Scientist: An exposed leucine sits beside two aspartates on a helix of our target, thioredoxin-like protein 4A from Chytriomyces confervae.

The target sequence is: MNMPIQLHSGTQVDDAILGEQDKLVIVRFGHGSNSSCIRTDELLCSISEAVAGIATIYLVDTLEVPDFNKMYELKESCALMFFYRNKEISIDVGGTGLYRMIDWSCVERQDMAELVESVHRVARKGRSSVATSVVFKLL

The starting minibinder, of 69 residues, is: NSLINEDIEERARQAVIKAREAGSGILPYLNKLVEELAAESPEKAEWLDGDGANEVYQLAYRIAKELQQ

The two are predicted to dock like this:
């Protein structure tokens, strides 16, 4: 029932991330008509109620909001980024920034919810990288 | 122990200005600033690994709001 909020400007993205001090901020960068993004958005929608107490989920269309494309090296048609208290939190998948290449459409709902809970827990301890036993496909 | 000073405040201001001139969100430029500060000394690195990064981000955020005025 809880649909992720779409953001429509670089200022709105900055506000969403910089204004949140307690919850994990999850941002999907991509394009909503792309099949990988559609499936990723369905996954995010399916967990949004379960994680609402610890995470806020936003959707960003990279054609409408190109402000972050260059600096975040957004090369994939659909990527998730995680932020806690302004700081990007990476998922360790064997290299810097590779977590942005994860094919989230292959991730089960329960695994995604548990991952979000784990990322929030680790980030609250002051860490900016999260190790996980979940095996991901990369795009 | 906050290490915020006039130098860091001016650099935060310049990061916000540069981001706006580039048509970018401010957060990626703040990420670079925090990296640069951490490289300057072990004291700054330790502070930024704790609460210092959030202090720098929030300082820059306040500056950005003032400049939107």
């Amino acid at each position: 029932m809880n649909m992720p909020i779409q953001l429509h400007s670089g200022t709105q993205v900055d506000d969403a991330i910089l204004g949140e001090q307690d919850k994990l901020v999850i941002v999907r960068f991509g394009h909503g008509s792309n099949s990988s993004c559609i499936r990723t958005d369905e996954l995010l929608c399916s967990i949004s109620e379960a994680v609402a107490g610890i995470a806020t989920i936003y959707l960003v269309d990279t054609l409408e909001v190109p402000d972050f494309n260059k600096m975040y090296e957004l090369k994939e048609s659909c990527a998730l980024m995680f932020f806690y208290r302004n700081k990007e939190i990476s998922i360790d998948v064997g290299g810097t920034g590779l977590y942005r290449m994860i094919d989230w459409s292959c991730v089960e709902r329960q695994d995604m919810a548990e991952l979000v809970e784990s990322v929030h827990r680790v980030a609250r301890k002051g860490r900016s990288s999260v190790a996980t036993s979940v095996v991901f496909k990369l795009l | 122990n906050s290490l915020i000073n006039e130098d860091i405040e001016e650099r935060a201001r310049q990061a916000v200005i540069k981001a706006r001139e580039a048509g970018s969100g401010i957060l990626p430029y703040l990420n670079k600033l925090v990296e640069e500060l951490a490289a300057e000394s072990p004291e700054k690195a330790e502070w930024l690994d704790g609460d210092g990064a959030n202090e720098v981000y929030q300082l820059a955020y306040r500056i950005a709001k003032e400049l939107q005025q």

How does the binder meet that leucine?

Colleague: The structures, and every verdict on whether binding rises, falls or holds, are computed rather than measured. The leucine is target L18, covered by binder I26 from helix 2 and Y57 and Y61 from helix 3, while binder Q58 hydrogen-bonds to its backbone. Helix 2 also reaches the target's hydrophobic F68, M71 and Y72, and helix 3 meets the target loop around N86.

Scientist: What do G25Q and I26S do, where a loop enters helix 2?

Colleague: Predicted binding is greatly reduced. Originally G25 grazes target D14, D67 and F68, and I26 rests against D14 and L18. The candidate has no reliable pose, so crowding by glutamine and lost hydrophobic cover are only possible explanations.

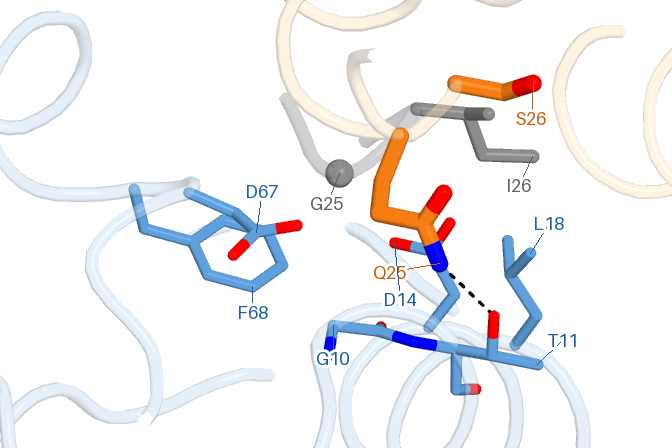
G25Q and I26S near target D14, L18, D67 and F68, with old side chains gray, new ones orange and target residues blue. Only one of the repeated predictions is pictured each time, with dashes for its possible hydrogen bonds; the description keeps to bonds found in a majority of the models.

Scientist: And A53L with Y61E, in helix 3?

Colleague: Predicted binding is essentially unchanged. Leucine reaches target N86 and K87, where alanine only brushed K87. Glutamate keeps tyrosine's contact with target L18 but loses the hydrogen bond to D15. Gain and loss may cancel, and the start remains the running best.

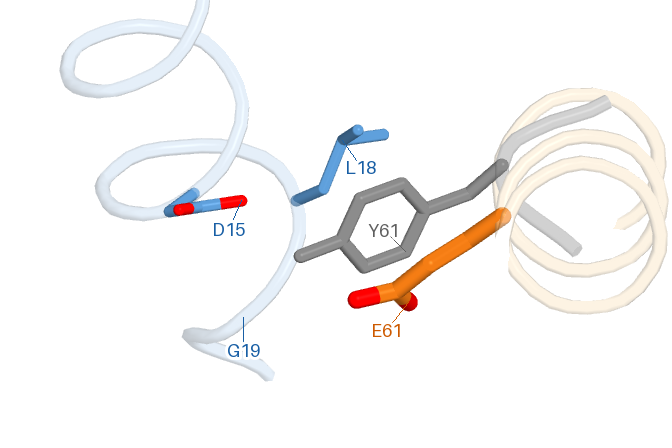
Y61E beside target D15, L18 and G19.

Scientist: What about I26L, P28G and K32R in helix 2?

Colleague: Predicted affinity is about the same. Leucine preserves the backbone hydrogen bond to target D14 and the packing against L18, and R32 finds no lasting partner. Glycine gives up most of proline's contact with target F68, M71 and Y72; the contacts don't explain why that is tolerated.

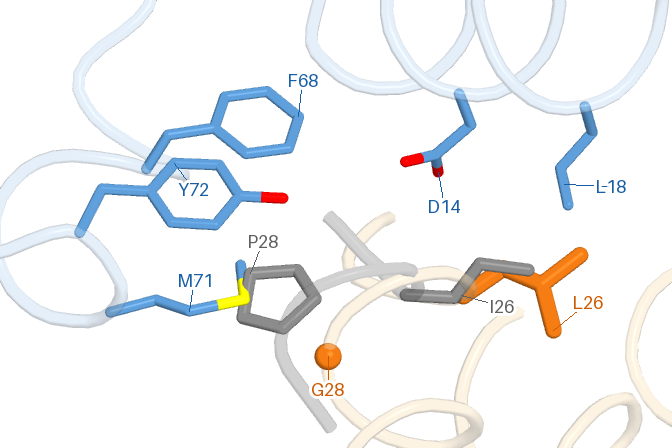
I26L and P28G with target D14, L18, F68, M71 and Y72.

Scientist: How does Q58A fare alone?

Colleague: Predicted affinity is much lower. Glutamine hydrogen-bonds to the target's L18 backbone and to N86, whereas alanine reaches neither, and neighboring binder residues N54 and Y57 lose some packing. The amide probably anchors helix 3.

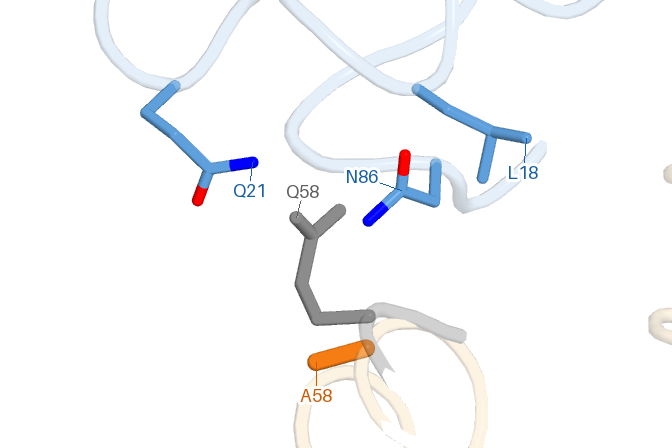
Q58A facing target L18, Q21 and N86.

Scientist: What comes of A53V and Y61P?

Colleague: They leave predicted binding roughly unchanged. Valine adds packing against target N86 and K87, while proline still touches L18 but drops the bond to D15. That bond looks dispensable, although both candidates lacking Y61 also enlarge binder position 53, which might compensate.

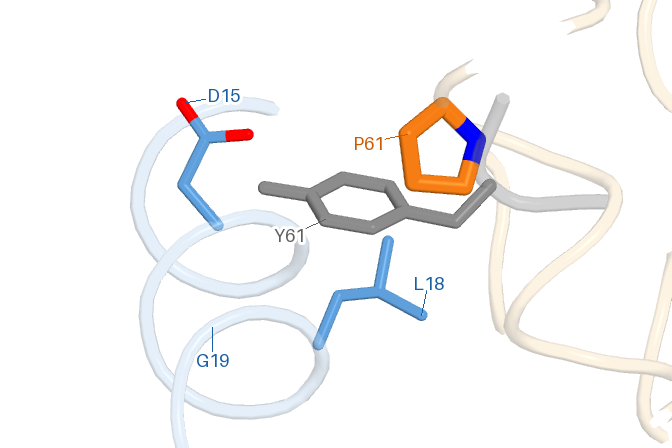
Y61P next to target D15, L18 and G19.

Scientist: And I26P, Y29Q and N31E together?

Colleague: This candidate is far inferior by the score and cannot be placed with confidence. In the running best, the I26 backbone bonds to target D14, Y29 lies against M71, and N31 skims Y72 and N86. Proline has no backbone NH to donate, a plausible cause, but no mutation is isolated.

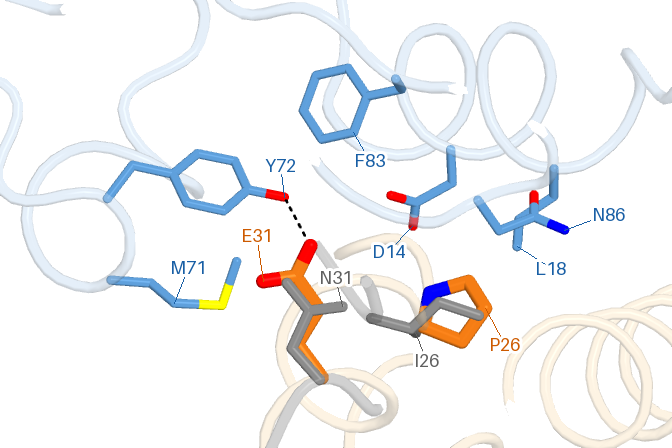
I26P and N31E with target D14, L18, Y72 and N86.

Scientist: What does E6P do in helix 1?

Colleague: Predicted affinity stays about level. Neither residue has a steady contact with the target. Proline can disrupt a helix, but seems tolerated this near the chain's start and away from the interface.

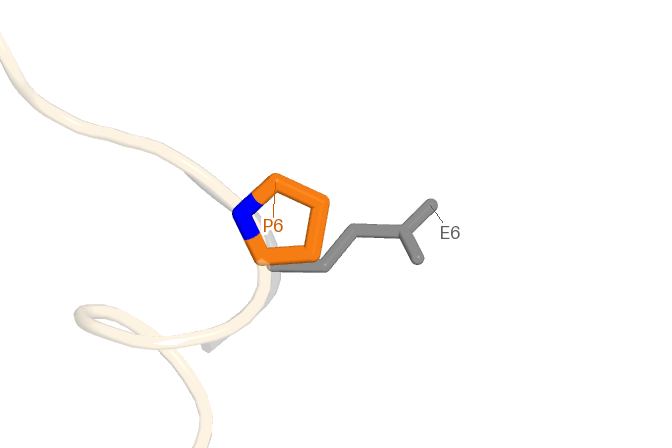
E6P, with no target residue close enough to draw.

Scientist: How about P28F with N54F?

Colleague: Predicted binding is reduced. Of proline's three target partners, F28 keeps only M71. F54 lies against target Q21, R85 and N86 but cannot make asparagine's hydrogen bonds to Q21 and N86. A ring may suit that polar patch poorly, though either mutation could be responsible.

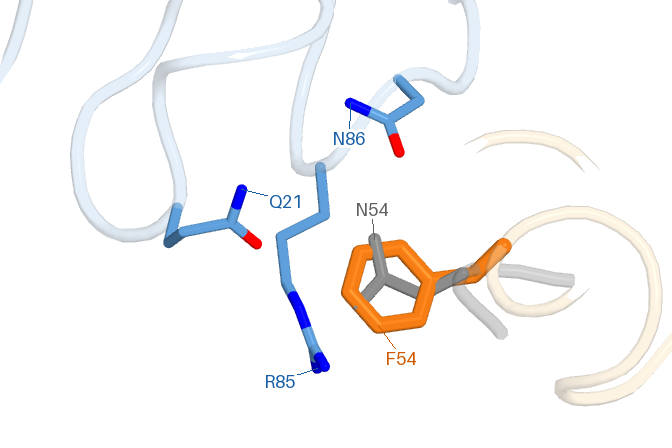
N54F among target Q21, R85 and N86.

Scientist: What about G25A with N31L?

Colleague: Predicted binding is improved, and this becomes the running best. Where glycine hardly made contact, alanine nestles against target G10, D67 and F68, and its backbone bonds to D67 as binder S24 lets go. Leucine packs against target M71 and Y72, beyond asparagine's light touch. Both seem to fill spare room, so neither gets sole credit.

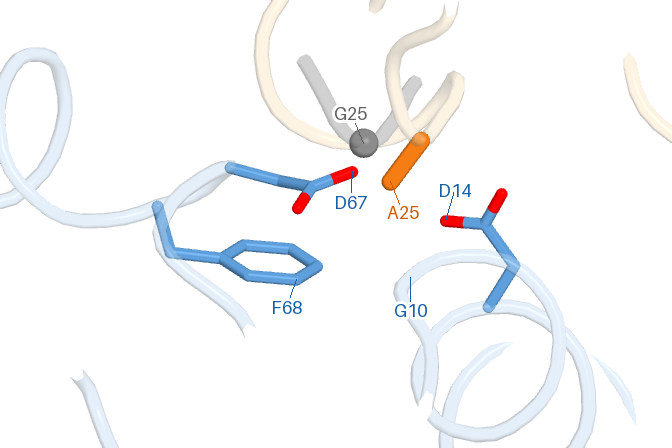
G25A near target G10, D14, D67 and F68.

Scientist: On that background, what do L31W and N54Q do?

Colleague: Predicted binding is effectively unchanged. Tryptophan keeps target M71 but loses Y72, so its bulk adds no partner. Glutamine reproduces asparagine's hydrogen bonds to target Q21 and N86, suggesting that either amide serves.

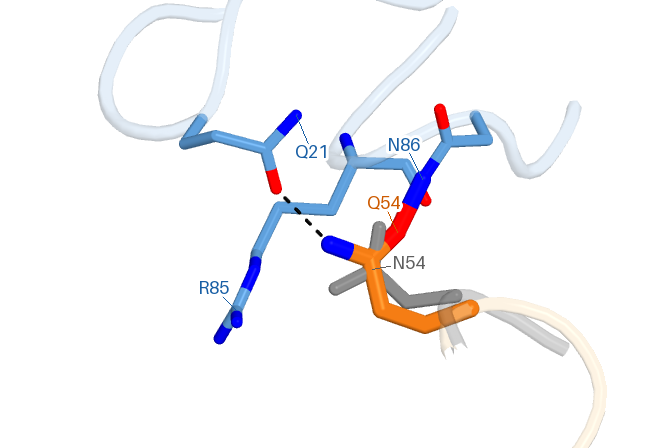
N54Q with target Q21, R85 and N86.

Scientist: And Q58Y?

Colleague: Predicted affinity is far lower. Tyrosine retains glutamine's packing against target Q21 but loses the bond to the L18 backbone. Binder Y61 also loses its bond to target D15, which pairs with binder K65. With alanine and tyrosine both costly, glutamine's hydrogen bonding probably matters more than size.

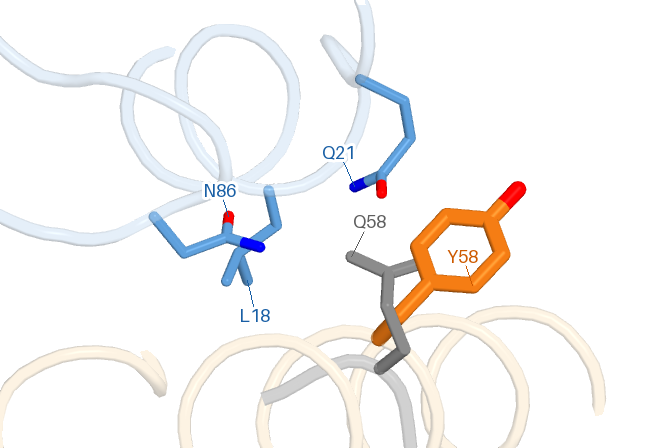
Q58Y facing target L18, Q21 and N86.

Scientist: What happens with A25L and N54Q?

Colleague: Predicted binding is sharply reduced, and no dependable pose emerges. N54Q was tolerated alongside L31W, so suspicion falls on leucine, which may overfill alanine's niche between target G10, D67 and F68. The earlier G25Q candidate fits that reading.

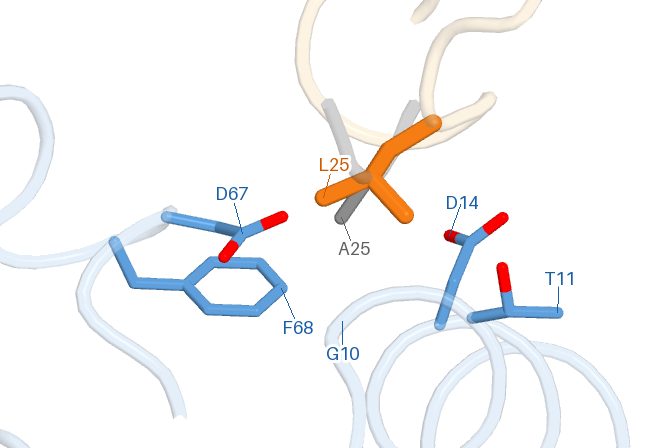
A25L near target G10, D14, D67 and F68.

Scientist: How do I17L, L31N and D49E fare?

Colleague: The candidate is superior by the score and becomes the running best. Binder position 17, in helix 1, has no steady target contact either way. The restored N31 keeps target M71 but loses Y72. E49, in helix 3, loses aspartate's backbone bond to target K87, while binder A53 settles against that lysine. These contacts don't explain the gain.

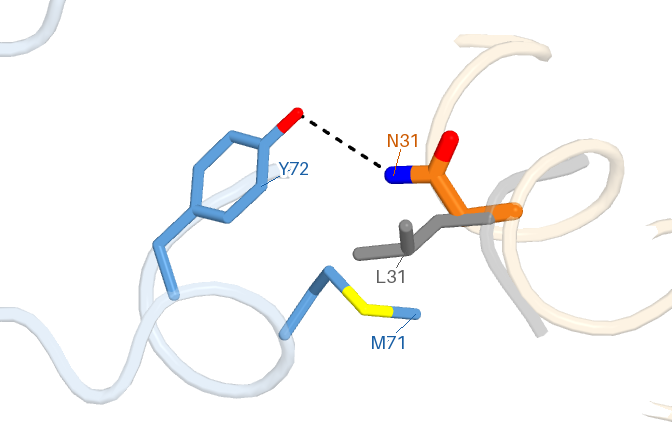
L31N beside target M71 and Y72.

Scientist: What does Y57K do?

Colleague: Predicted affinity is higher, and the mutation is carried forward. Lysine packs against target L18 and N86 as tyrosine did, and adds a hydrogen bond to the N86 backbone. Its hydrocarbon stem apparently stands in for the ring while its amine reaches a carbonyl.

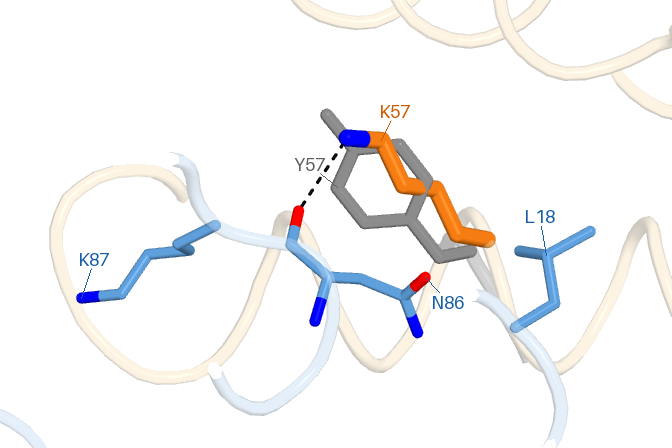
Y57K with target L18, N86 and K87.

Scientist: And L30F, N31I and A53F?

Colleague: By the score, that is greatly inferior. F30 only grazes target L18, as leucine did, I31 leaves M71, and F53 leans on N86. The pose shifts, costing A25 its packing against target D67 and I26 its packing against D14. The combined bulk may stop the helices seating as before.

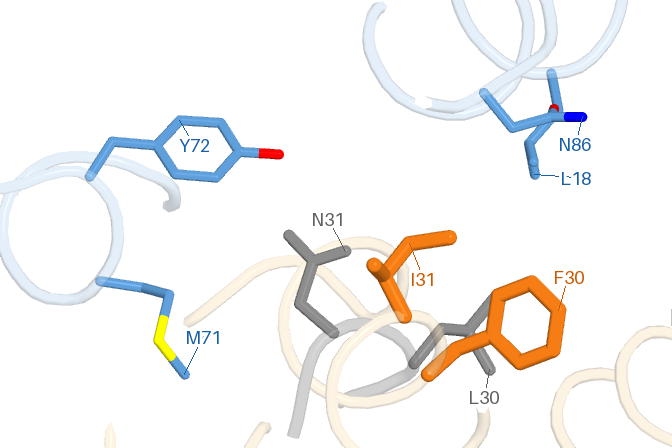
N31I and L30F near target L18, M71, Y72 and N86.

Scientist: What about L27V with P28A?

Colleague: Predicted affinity is lower. L27 bonds through its backbone to target D14 and packs among the target's D14, I17, L18 and F68. Valine instead meets F68, M71 and Y72, while position 28 moves from target F68 and M71 to D67. Helix 2 seems to slide off target L18, which binder I26 also loses.

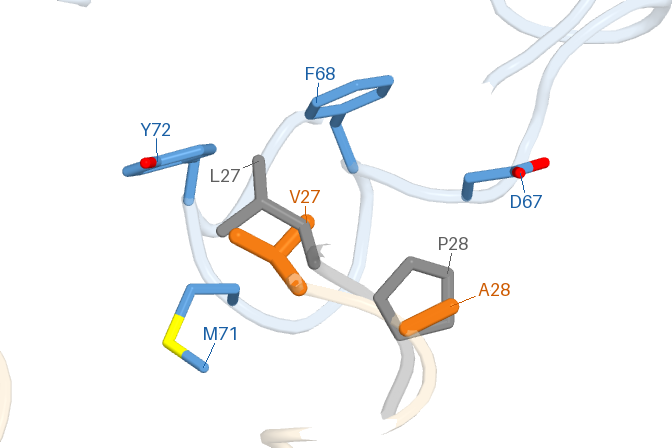
L27V and P28A, with the old binder laid onto the new pose, near target D67, F68, M71 and Y72.

Scientist: What if E49D restores the aspartate?

Colleague: Predicted binding is practically unchanged. In the current running best, E49 does have a backbone bond to target K87, and aspartate keeps it. This suggests D49E was not the main source of the earlier gain. E49 stays.

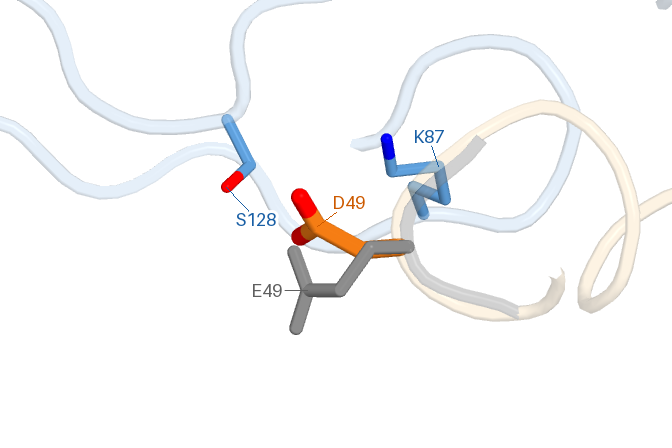
E49D beside target K87 and S128.

Scientist: How do S24Y, G50Q and N54E turn out?

Colleague: Predicted binding is reduced. From positions that hardly touched before, Y24 packs against target D67 and the Q50 backbone bonds to K87. E54 forms a salt bridge with target R85 but gives up the hydrogen bonds to Q21 and N86, and binder E49 and K57 lose their bonds too. Those losses may outweigh the new charge pair.

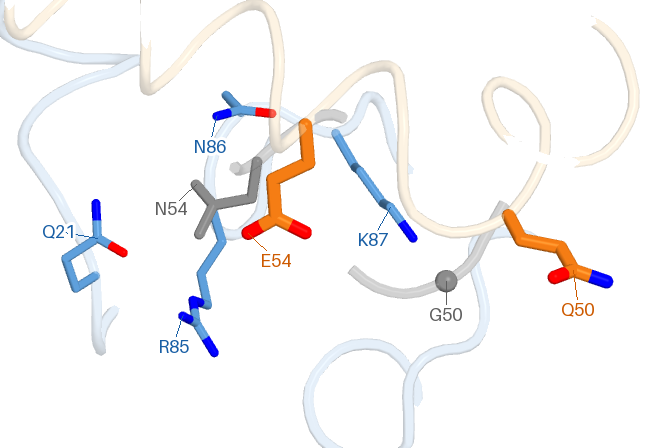
N54E and G50Q with target Q21, R85, N86 and K87.

Scientist: And L27Y with E49S?

Colleague: Predicted affinity is much the same, so the running best stands. Tyrosine keeps most of leucine's contacts, adds target F83 and N86, and bonds to the N86 backbone. Serine preserves the backbone bond to target K87. Extra contacts need not mean stronger predicted binding.

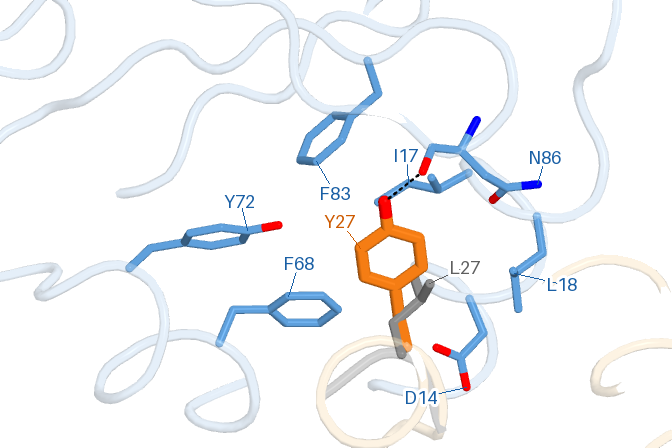
L27Y among target D14, I17, L18, F68, F83 and N86.

Scientist: Which design is best overall?

Colleague: The one carrying I17L, G25A, D49E and Y57K. Its predicted binding is greatly improved over the start, and its interface is modelled with confidence.

Its sequence is: NSLINEDIEERARQAVLKAREAGSAILPYLNKLVEELAAESPEKAEWLEGDGANEVKQLAYRIAKELQQ

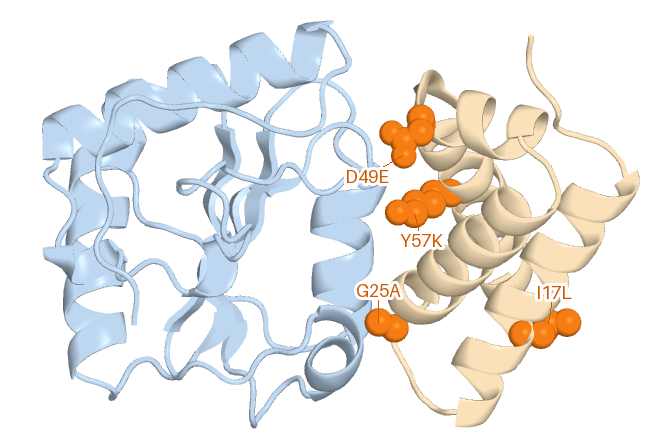
The whole final complex, with the target pale blue, the binder pale orange and side chains that differ from the start as orange spheres.

Scientist: So what does this target want from a binder?

Colleague: The predictions favor hydrophobic cover over target L18, bordered by hydrogen bonds. Entering helix 2, they favor a small residue at binder position 25, with alanine fitting against target G10, D67 and F68. Isoleucine or leucine at 26 and leucine or tyrosine at 27 then cover L18 while their backbones bond to target D14.

On helix 3, the clearest preferences, each from single mutations, are glutamine at 58 for the target's L18 backbone and lysine at 57 for its N86 backbone. An amide at 54 appears to suit target Q21 and N86, while binder positions 49 and 61 are more forgiving.

The predictions argue against replacing Q58. Less certainly, because the mutations came in groups, they disfavor large residues at 25, serine or proline at 26, shrinking 27 and 28 together, phenylalanine or glutamate at 54, and added bulk at 30, 31 and 53 at once.